Designing a nanobody against an EthD family reductase

The target is an EthD family reductase from Actinomycetota.

Target sequence: MAKTLLVAFSSATSEAQIPEFTAWYEGTHIPEVRAAIPSISNVTRYQESDPRSGEKINRFVTIYEIDEADVATAAGQLFSGAAGFTQTDSMDRENVPSVLHWVGNTGYVL

Starting nanobody, numbered sequentially along the chain: EVQLVESGGGVVQPGGSLRLSCAASGFTFSDNIMSWVRQAPGKGPEWVSSIYSDGNFIMYADSVKGRFTISRDNSKNTLYLQMNSLRPEDTALYYCAKDLFSMGDLGRSSQGTLVTVSS

Predicted starting complex, target first:
């Protein structure tokens, strides 16, 4: 069980740019985040859906599983590496910007 | 339009102090993690410090811990960096960034403020 999750929400600049955004995110961004936070053990990605219509929408969730219990350590590693991250015009930074949540393990298990 | 306007830079002797300000507009400042980044001549951007939207989570690069203090005033949409015990290696163009993905974006949203530490 991961000690910390980093849960990242992001959107492409437009629906037409989703293929470019996905290629950058998976091929460039995730590798750079993994290099910044060496304790990442697994990464999974999801696309949000509207439960009323079943439509997939332009919002994505990336979950980084991190074997580091000290959130401040992992966050410092991320921010230190972020100055060198490869940029893209295909990620929305203005209308629906990225949001990061740091989530600790509560110890609950079934 | 996102705008970030830095001020407070200047020339100071080693051991001196400066206080930088970053006035923000064009986005909801209180929702954003804000960062200070610096770029020395001929070098790439270097992360300095970050502060979460409520001010309760603050991080510093090892090179500035104990000397620099980041703060924010959400009512004024302003980010601050108090820089004490300045060293020649702190000489750089300092700028603020509104998120993780804008730390390399000097010149797009901001022009920075120059800090020169020399005797």
């Amino acid at each position: 069980m991961a000690k910390t999750l980093l849960v990242a929400f992001s959107s492409a600049t437009s629906e037409a740019q989703i293929p470019e955004f996905t290629a950058w995110y998976e091929g460039t961004h995730i590798p750079e985040v993994r290099a910044a936070i060496p304790s990442i053990s697994n990464v999974t990605r999801y696309q949000e859906s509207d439960p009323r219509s079943g439509e997939k929408i332009n919002r994505f969730v990336t979950i980084y599983e991190i074997d580091e219990a000290d959130v401040a350590t992992a966050a410092g590693q991320l921010f230190s590496g972020a100055a060198g991250f490869t940029q893209t015009d295909s990620m929305d930074r203005e209308n629906v910007p990225s949001v990061l949540h740091w989530v600790g393990n509560t110890g609950y298990v079934l | 339009e996102v705008q970030l306007v830095e001020s407070g830079g200047g020339v100071v002797q080693p051991g001196g102090s400066l206080r930088l300000s970053c006035a923000a507009s064009g986005f909801t400042f209180s929702d954003n993690i804000m960062s200070w980044v610096r770029q020395a001549p001929g070098k790439g951007p270097e992360w300095v410090s970050s502060i979460y939207s409520d001010g309760n989570f603050i991080m510093y690069a090892d090179s500035v811990k104990g000397r620099f203090t980041i703060s924010r005033d959400n009512s004024k949409n302003t980010l601050y960096l108090q820089m004490n015990s300045l060293r020649p290696e702190d000489t750089a163009l300092y700028y603020c960034a509104k998120d993780l993905f804008s730390m390399g974006d000097l010149g797009r949203s901001s022009q920075g403020t120059l800090v020169t530490v020399s005797s």

Every structure and outcome here is a computed prediction, and none comes from a binding measurement.

The first variant makes the edit M59W in the nanobody, and it is expected to be a much stronger binder. Methionine rests against A75 and F79 on a target helix. Tryptophan keeps those contacts, also covers G76 and forms a hydrogen bond to the target backbone at A72. Its broad ring and NH donor probably suit a surface where small side chains leave the backbone accessible. This variant becomes the working design.

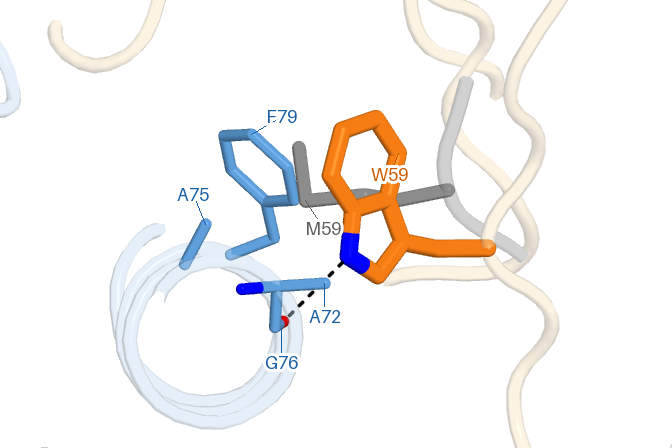
M59W, with the old side chain in gray, the new one in orange and target residues A72, A75, G76 and F79 in blue. These views use one predicted model apiece and draw its polar contacts as dashes; the text follows the consensus of the predictions, so the two can differ.

S50N, made on that working design, is predicted to be strongly deleterious. Asparagine touches target F79 as serine does, but other nanobody contacts disappear: I33 with target F79, F57 with A72 and M103 with A83. Even a modest increase in size may disturb the fit here, so serine stays.

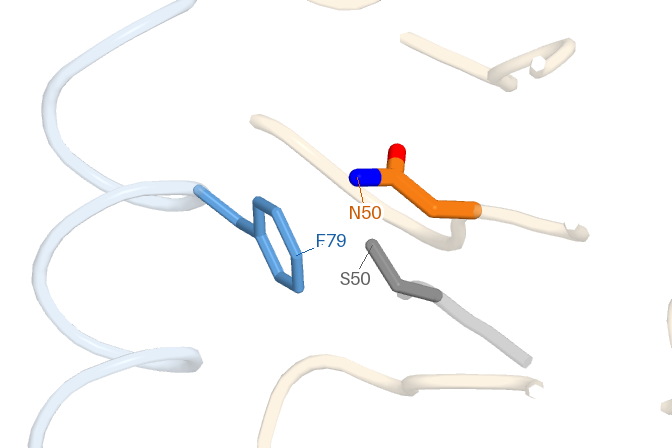
S50N beside target F79.

With G104Y, the nanobody is expected to be a much weaker binder. Glycine only grazes target A82, A83 and Q87. Tyrosine lies against target F85 and Q87 and makes a backbone hydrogen bond to Q87, while nanobody M103 loses target A83. The new contacts do not pay off, perhaps because the loop needs glycine's small size or flexibility. The edit is dropped.

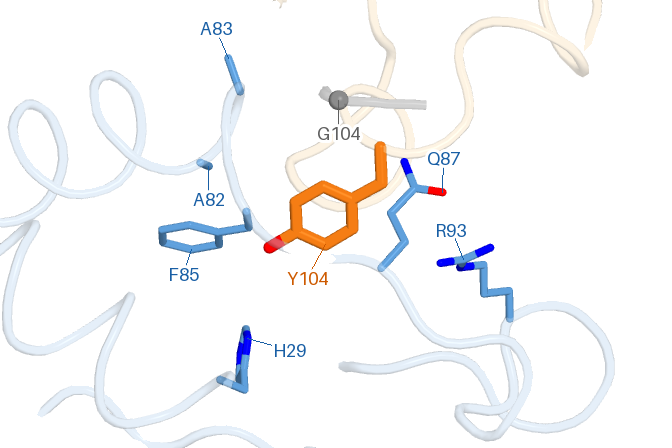
G104Y with target H29, A82, A83, F85, Q87 and R93.

The edit F101W is predicted to be neutral. Either ring sits against target H29, M91 and S98, although the variant lacks the backbone hydrogen bond from F101 to target R93. The site seems to accept a larger aromatic without rewarding it, and the working design keeps phenylalanine.

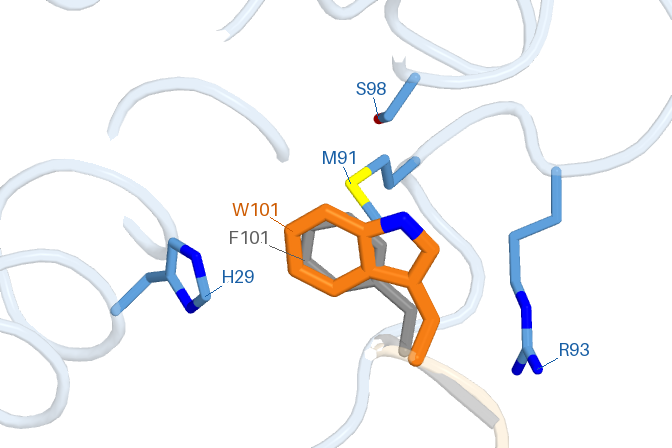
F101W among target H29, M91, R93 and S98.

S50Y is expected to give a much weaker binder. Serine sits against target F79, but the tyrosine variant has no reliably predicted binding arrangement, so its contacts cannot be read. Crowding by the large ring is a plausible cause. Serine is retained.

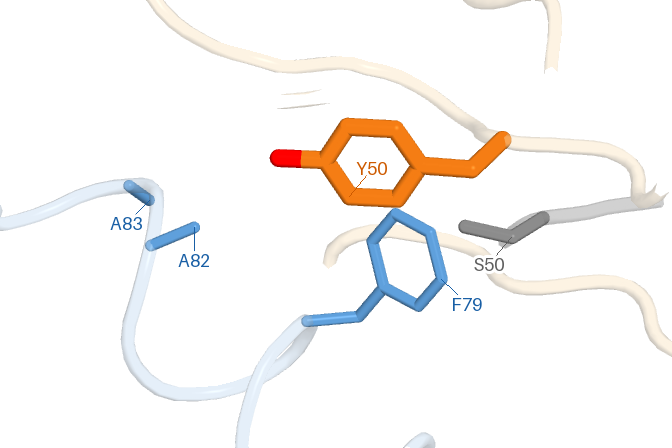
S50Y with target F79, A82 and A83.

The prediction for W59F is strongly deleterious. Phenylalanine touches target A72, A75 and F79, but gives up the G76 contact and the hydrogen bond to the A72 backbone. Elsewhere, nanobody Y52 gains contacts with target F79 and W102, including a hydrogen bond to the latter, while F57 loses target A72, M103 loses A83 and D105 loses its salt bridge to R93. An aromatic ring alone appears insufficient, and W59 stays.

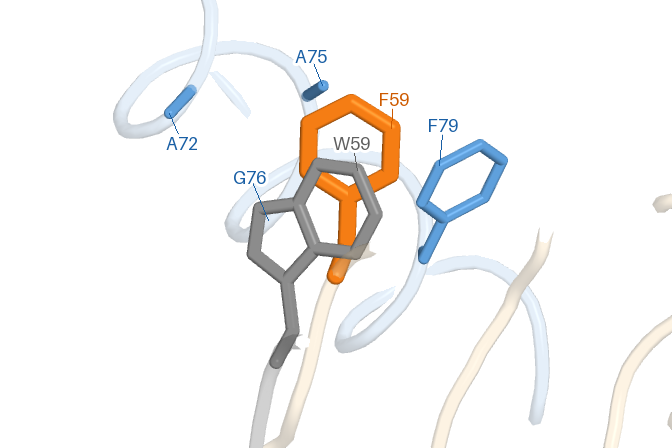
W59F against target A72, A75, G76 and F79.

The G104K variant is expected to be a much weaker binder. Lysine leans on target Q87, which glycine only brushes, but neighbouring nanobody residue M103 comes away from target F79. As with tyrosine, adding a side chain seems to unsettle the loop, so glycine is kept.

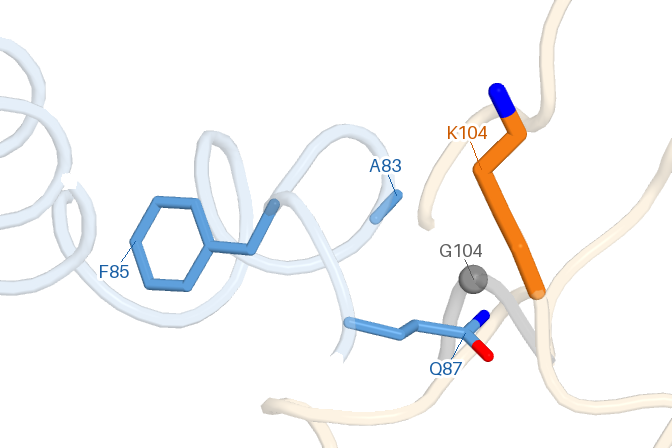
G104K near target A83, F85 and Q87.

M103W is predicted to be deleterious. Tryptophan meets the same target residues as methionine, F79, A82 and A83, and nanobody F101 gains a contact with target L100. These contacts do not explain the loss. Methionine remains in the working design.

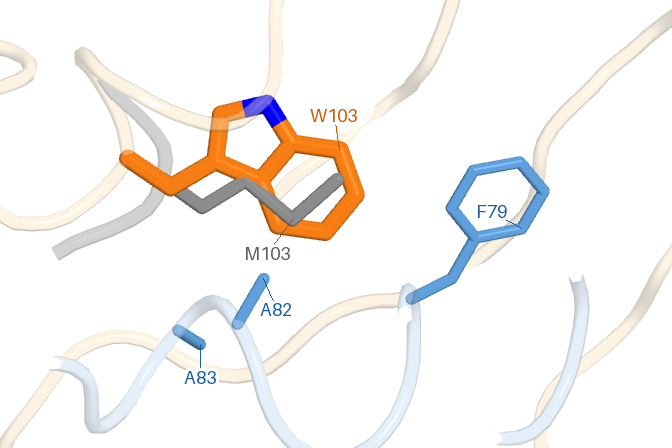
M103W against target F79, A82 and A83.

With F57T, the expectation is a weaker binder. Phenylalanine rests on target A72, whereas the shorter threonine finds no lasting contact. Nanobody D105 picks up target Q87, but M103 loses target A83 and R108 loses its salt bridge to D89. The ring's reach probably helps seat the nanobody on the helix, and F57 is kept.

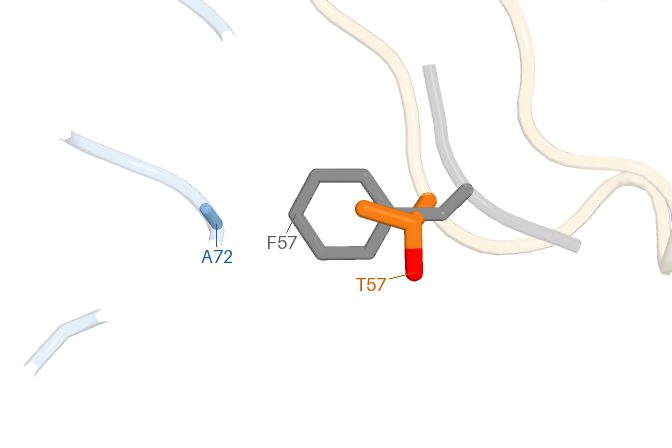
F57T beside target A72.

S50W is predicted to be strongly deleterious. As with tyrosine, the variant cannot be placed on the target with confidence, so what replaces serine's contact with target F79 is unknown. There is probably too little room for tryptophan, and the edit is set aside.

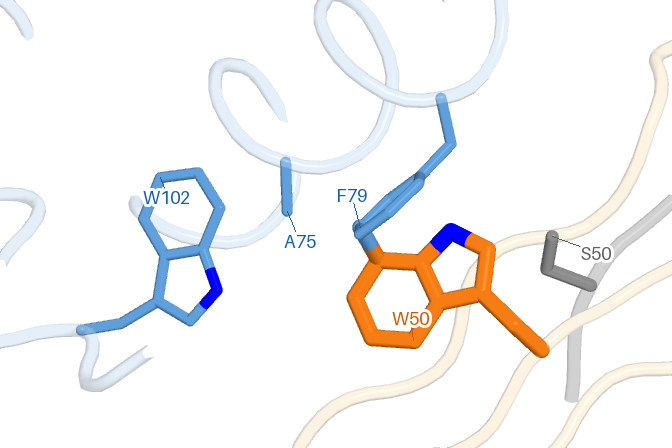
S50W with target A75, F79 and W102.

R108W is expected to make the nanobody a much weaker binder. Arginine forms a salt bridge with target D89, though it also lies near the positive charge of target R93. Tryptophan trades both for packing against R93. Nanobody D105 also packs against R93 now, while M103 loses target A83. A bulky, uncharged ring seems a poor match for this charged target loop, so arginine stays.

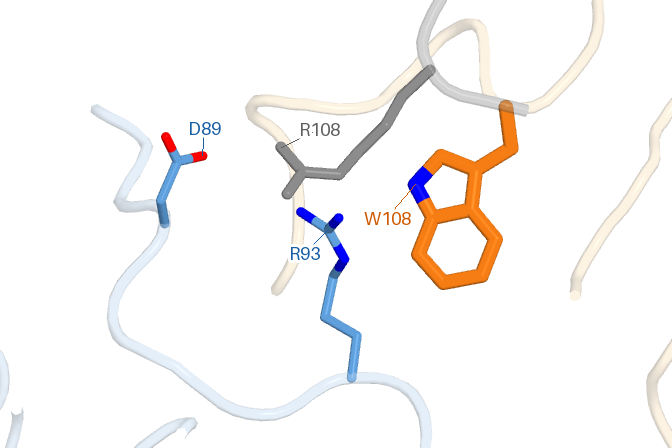
R108W with target D89 and R93.

The edit W59Y is predicted to be strongly deleterious. Tyrosine touches target A72, A75 and F79, but lacks the G76 contact and, despite its hydroxyl, the hydrogen bond to A72. The nanobody shifts, bringing its W47 onto target G76 while I33 leaves target F79 and F57 leaves A72. Tryptophan's particular shape and donor placement appear to matter, and it is retained.

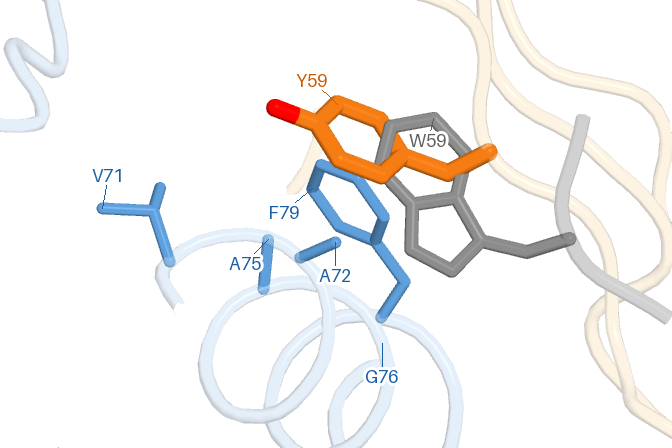
W59Y against target V71, A72, A75, G76 and F79.

For R108K, the predicted effect is neutral. Lysine keeps the positive charge but only skims target D89, and neither the salt bridge nor the close approach to target R93 remains. Losing an attraction and a repulsion together may roughly balance out. The working design keeps arginine.

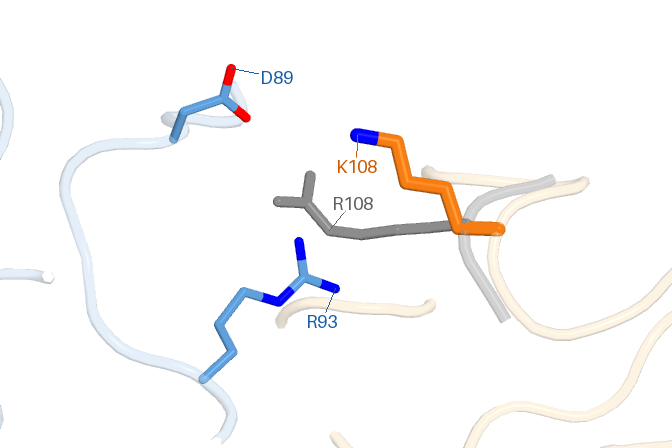
R108K near target D89 and R93.

The R108F variant is expected to be a weaker binder. Phenylalanine lies against target R93 and cannot form arginine's salt bridge to D89, while nanobody D105 gains a contact with target Q87. Taken with tryptophan and lysine, this suggests a preference for a flexible, positive side chain over a ring. The edit is not carried forward.

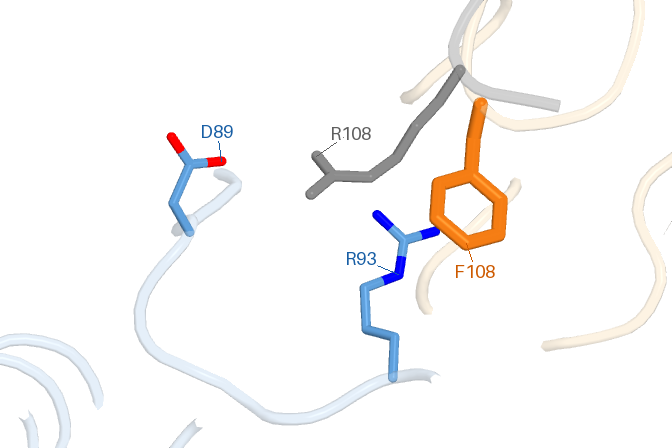
R108F beside target D89 and R93.

G104D is predicted to be strongly deleterious. Aspartate presses on target Q87 where glycine hardly makes contact, the nanobody moves, and its R108 loses the salt bridge to target D89. Aromatic, positive and negative replacements all fare badly, which points to space or backbone freedom more than charge. Glycine stays.

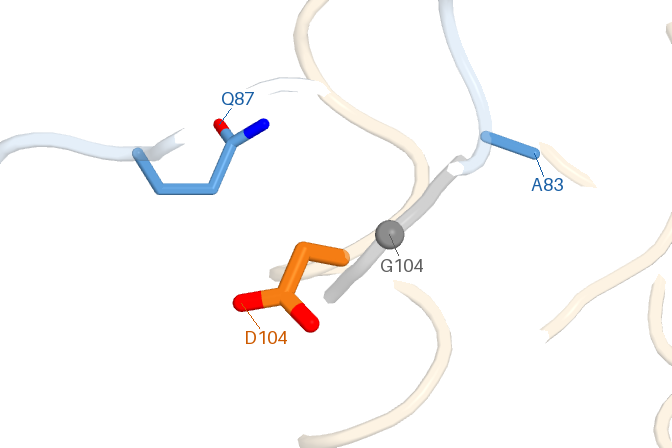
G104D near target A83 and Q87.

With L100Y, the nanobody is expected to be a stronger binder. In the working design, leucine contacts target L78, A82 and F85. Tyrosine holds on to these, extends to target H29 and the target's own L100, and forms a hydrogen bond with H29. It seems well suited to a hydrophobic patch with a polar partner at its edge. Nanobody W59 also gains packing against target A72, and D99 gains a hydrogen bond to target S98, although nanobody E1 comes near the like charge of target E94. L100Y joins M59W in the working design.

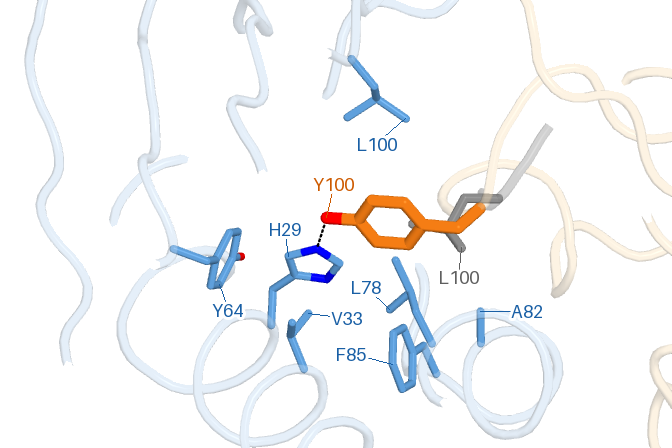
Nanobody L100Y among target H29, V33, Y64, L78, A82, F85 and L100.

On this updated design, S50F is predicted to be strongly deleterious. Phenylalanine still touches target F79, but the nanobody settles differently. Its W47, Y52 and Y100 gain contacts with target A82, W102 and F79 respectively, and its E1 moves away from target E94. However, I33 loses target F79 and W59 loses its hydrogen bond to A72. Extra bulk again seems to spoil the fit, and serine is kept.

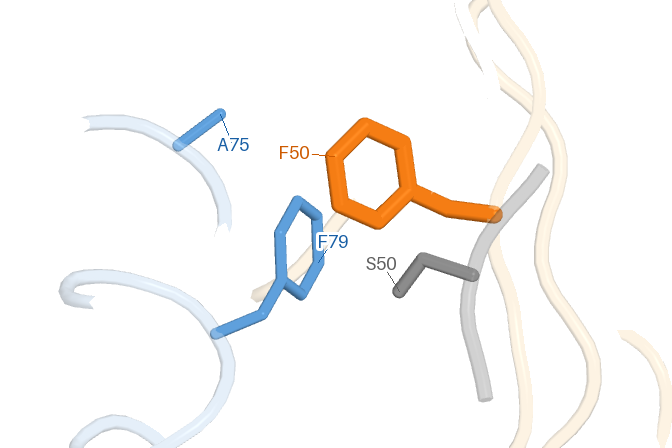
S50F with target A75 and F79.

W59L is expected to yield a much weaker binder. Leucine reaches target A72, A75 and F79, but misses G76 and has no side-chain donor for the A72 backbone. Nanobody Y100 gains target F79, while D99 loses its hydrogen bond to target S98 and F101 loses target Y25. Hydrophobic packing alone apparently cannot replace tryptophan, so the edit is dropped.

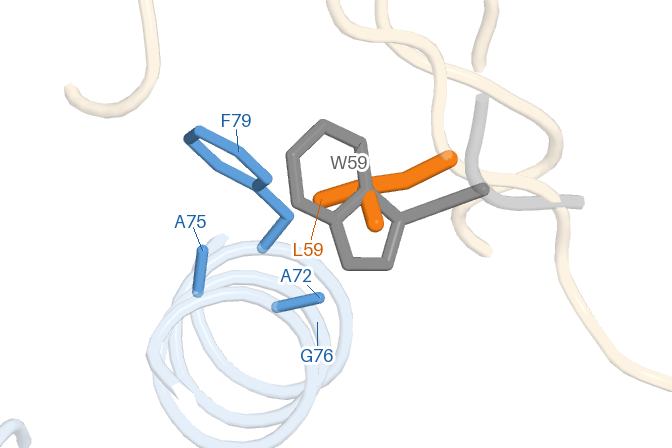
W59L against target A72, A75, G76 and F79.

The best design overall carries M59W and L100Y. It is expected to be a much stronger binder than the starting nanobody, and its interface is predicted with confidence.

Final sequence: EVQLVESGGGVVQPGGSLRLSCAASGFTFSDNIMSWVRQAPGKGPEWVSSIYSDGNFIWYADSVKGRFTISRDNSKNTLYLQMNSLRPEDTALYYCAKDYFSMGDLGRSSQGTLVTVSS

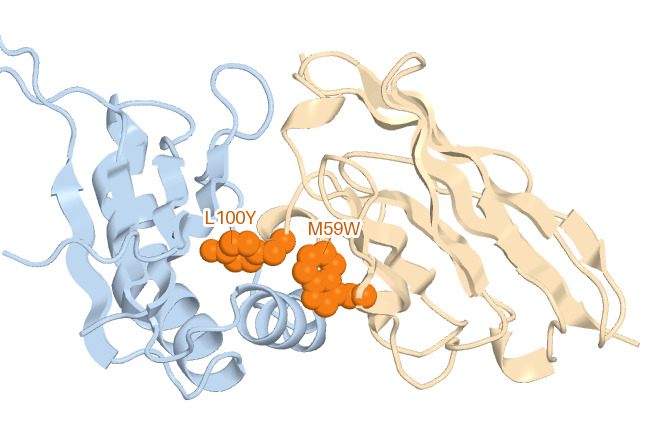
The whole final complex, with the target in pale blue, the nanobody in pale orange and the edited side chains W59 and Y100 as orange spheres.

Against this target, the predictions favor a binder that covers the helical surface from A72 to A83, with nanobody I33, W47, S50, W59 and M103 gathered around target F79. Position 59 does best with tryptophan, which both covers target G76 and hydrogen bonds to the A72 backbone. Position 100 favors tyrosine, which combines hydrophobic packing with a hydrogen bond to target H29. Phenylalanine is preferred to threonine at 57 and methionine to tryptophan at 103, while 101 accepts phenylalanine or tryptophan. At the target's charged loop, nanobody D105 pairs with R93, and position 108 suits arginine or lysine near D89.

The predictions argue against enlarging serine 50, adding a side chain at glycine 104, exchanging tryptophan 59 for a smaller ring or an aliphatic chain, and putting an aromatic at 108. Several of those edits add local contacts and are still expected to weaken binding, so a new contact is best judged together with what happens to the rest of the interface.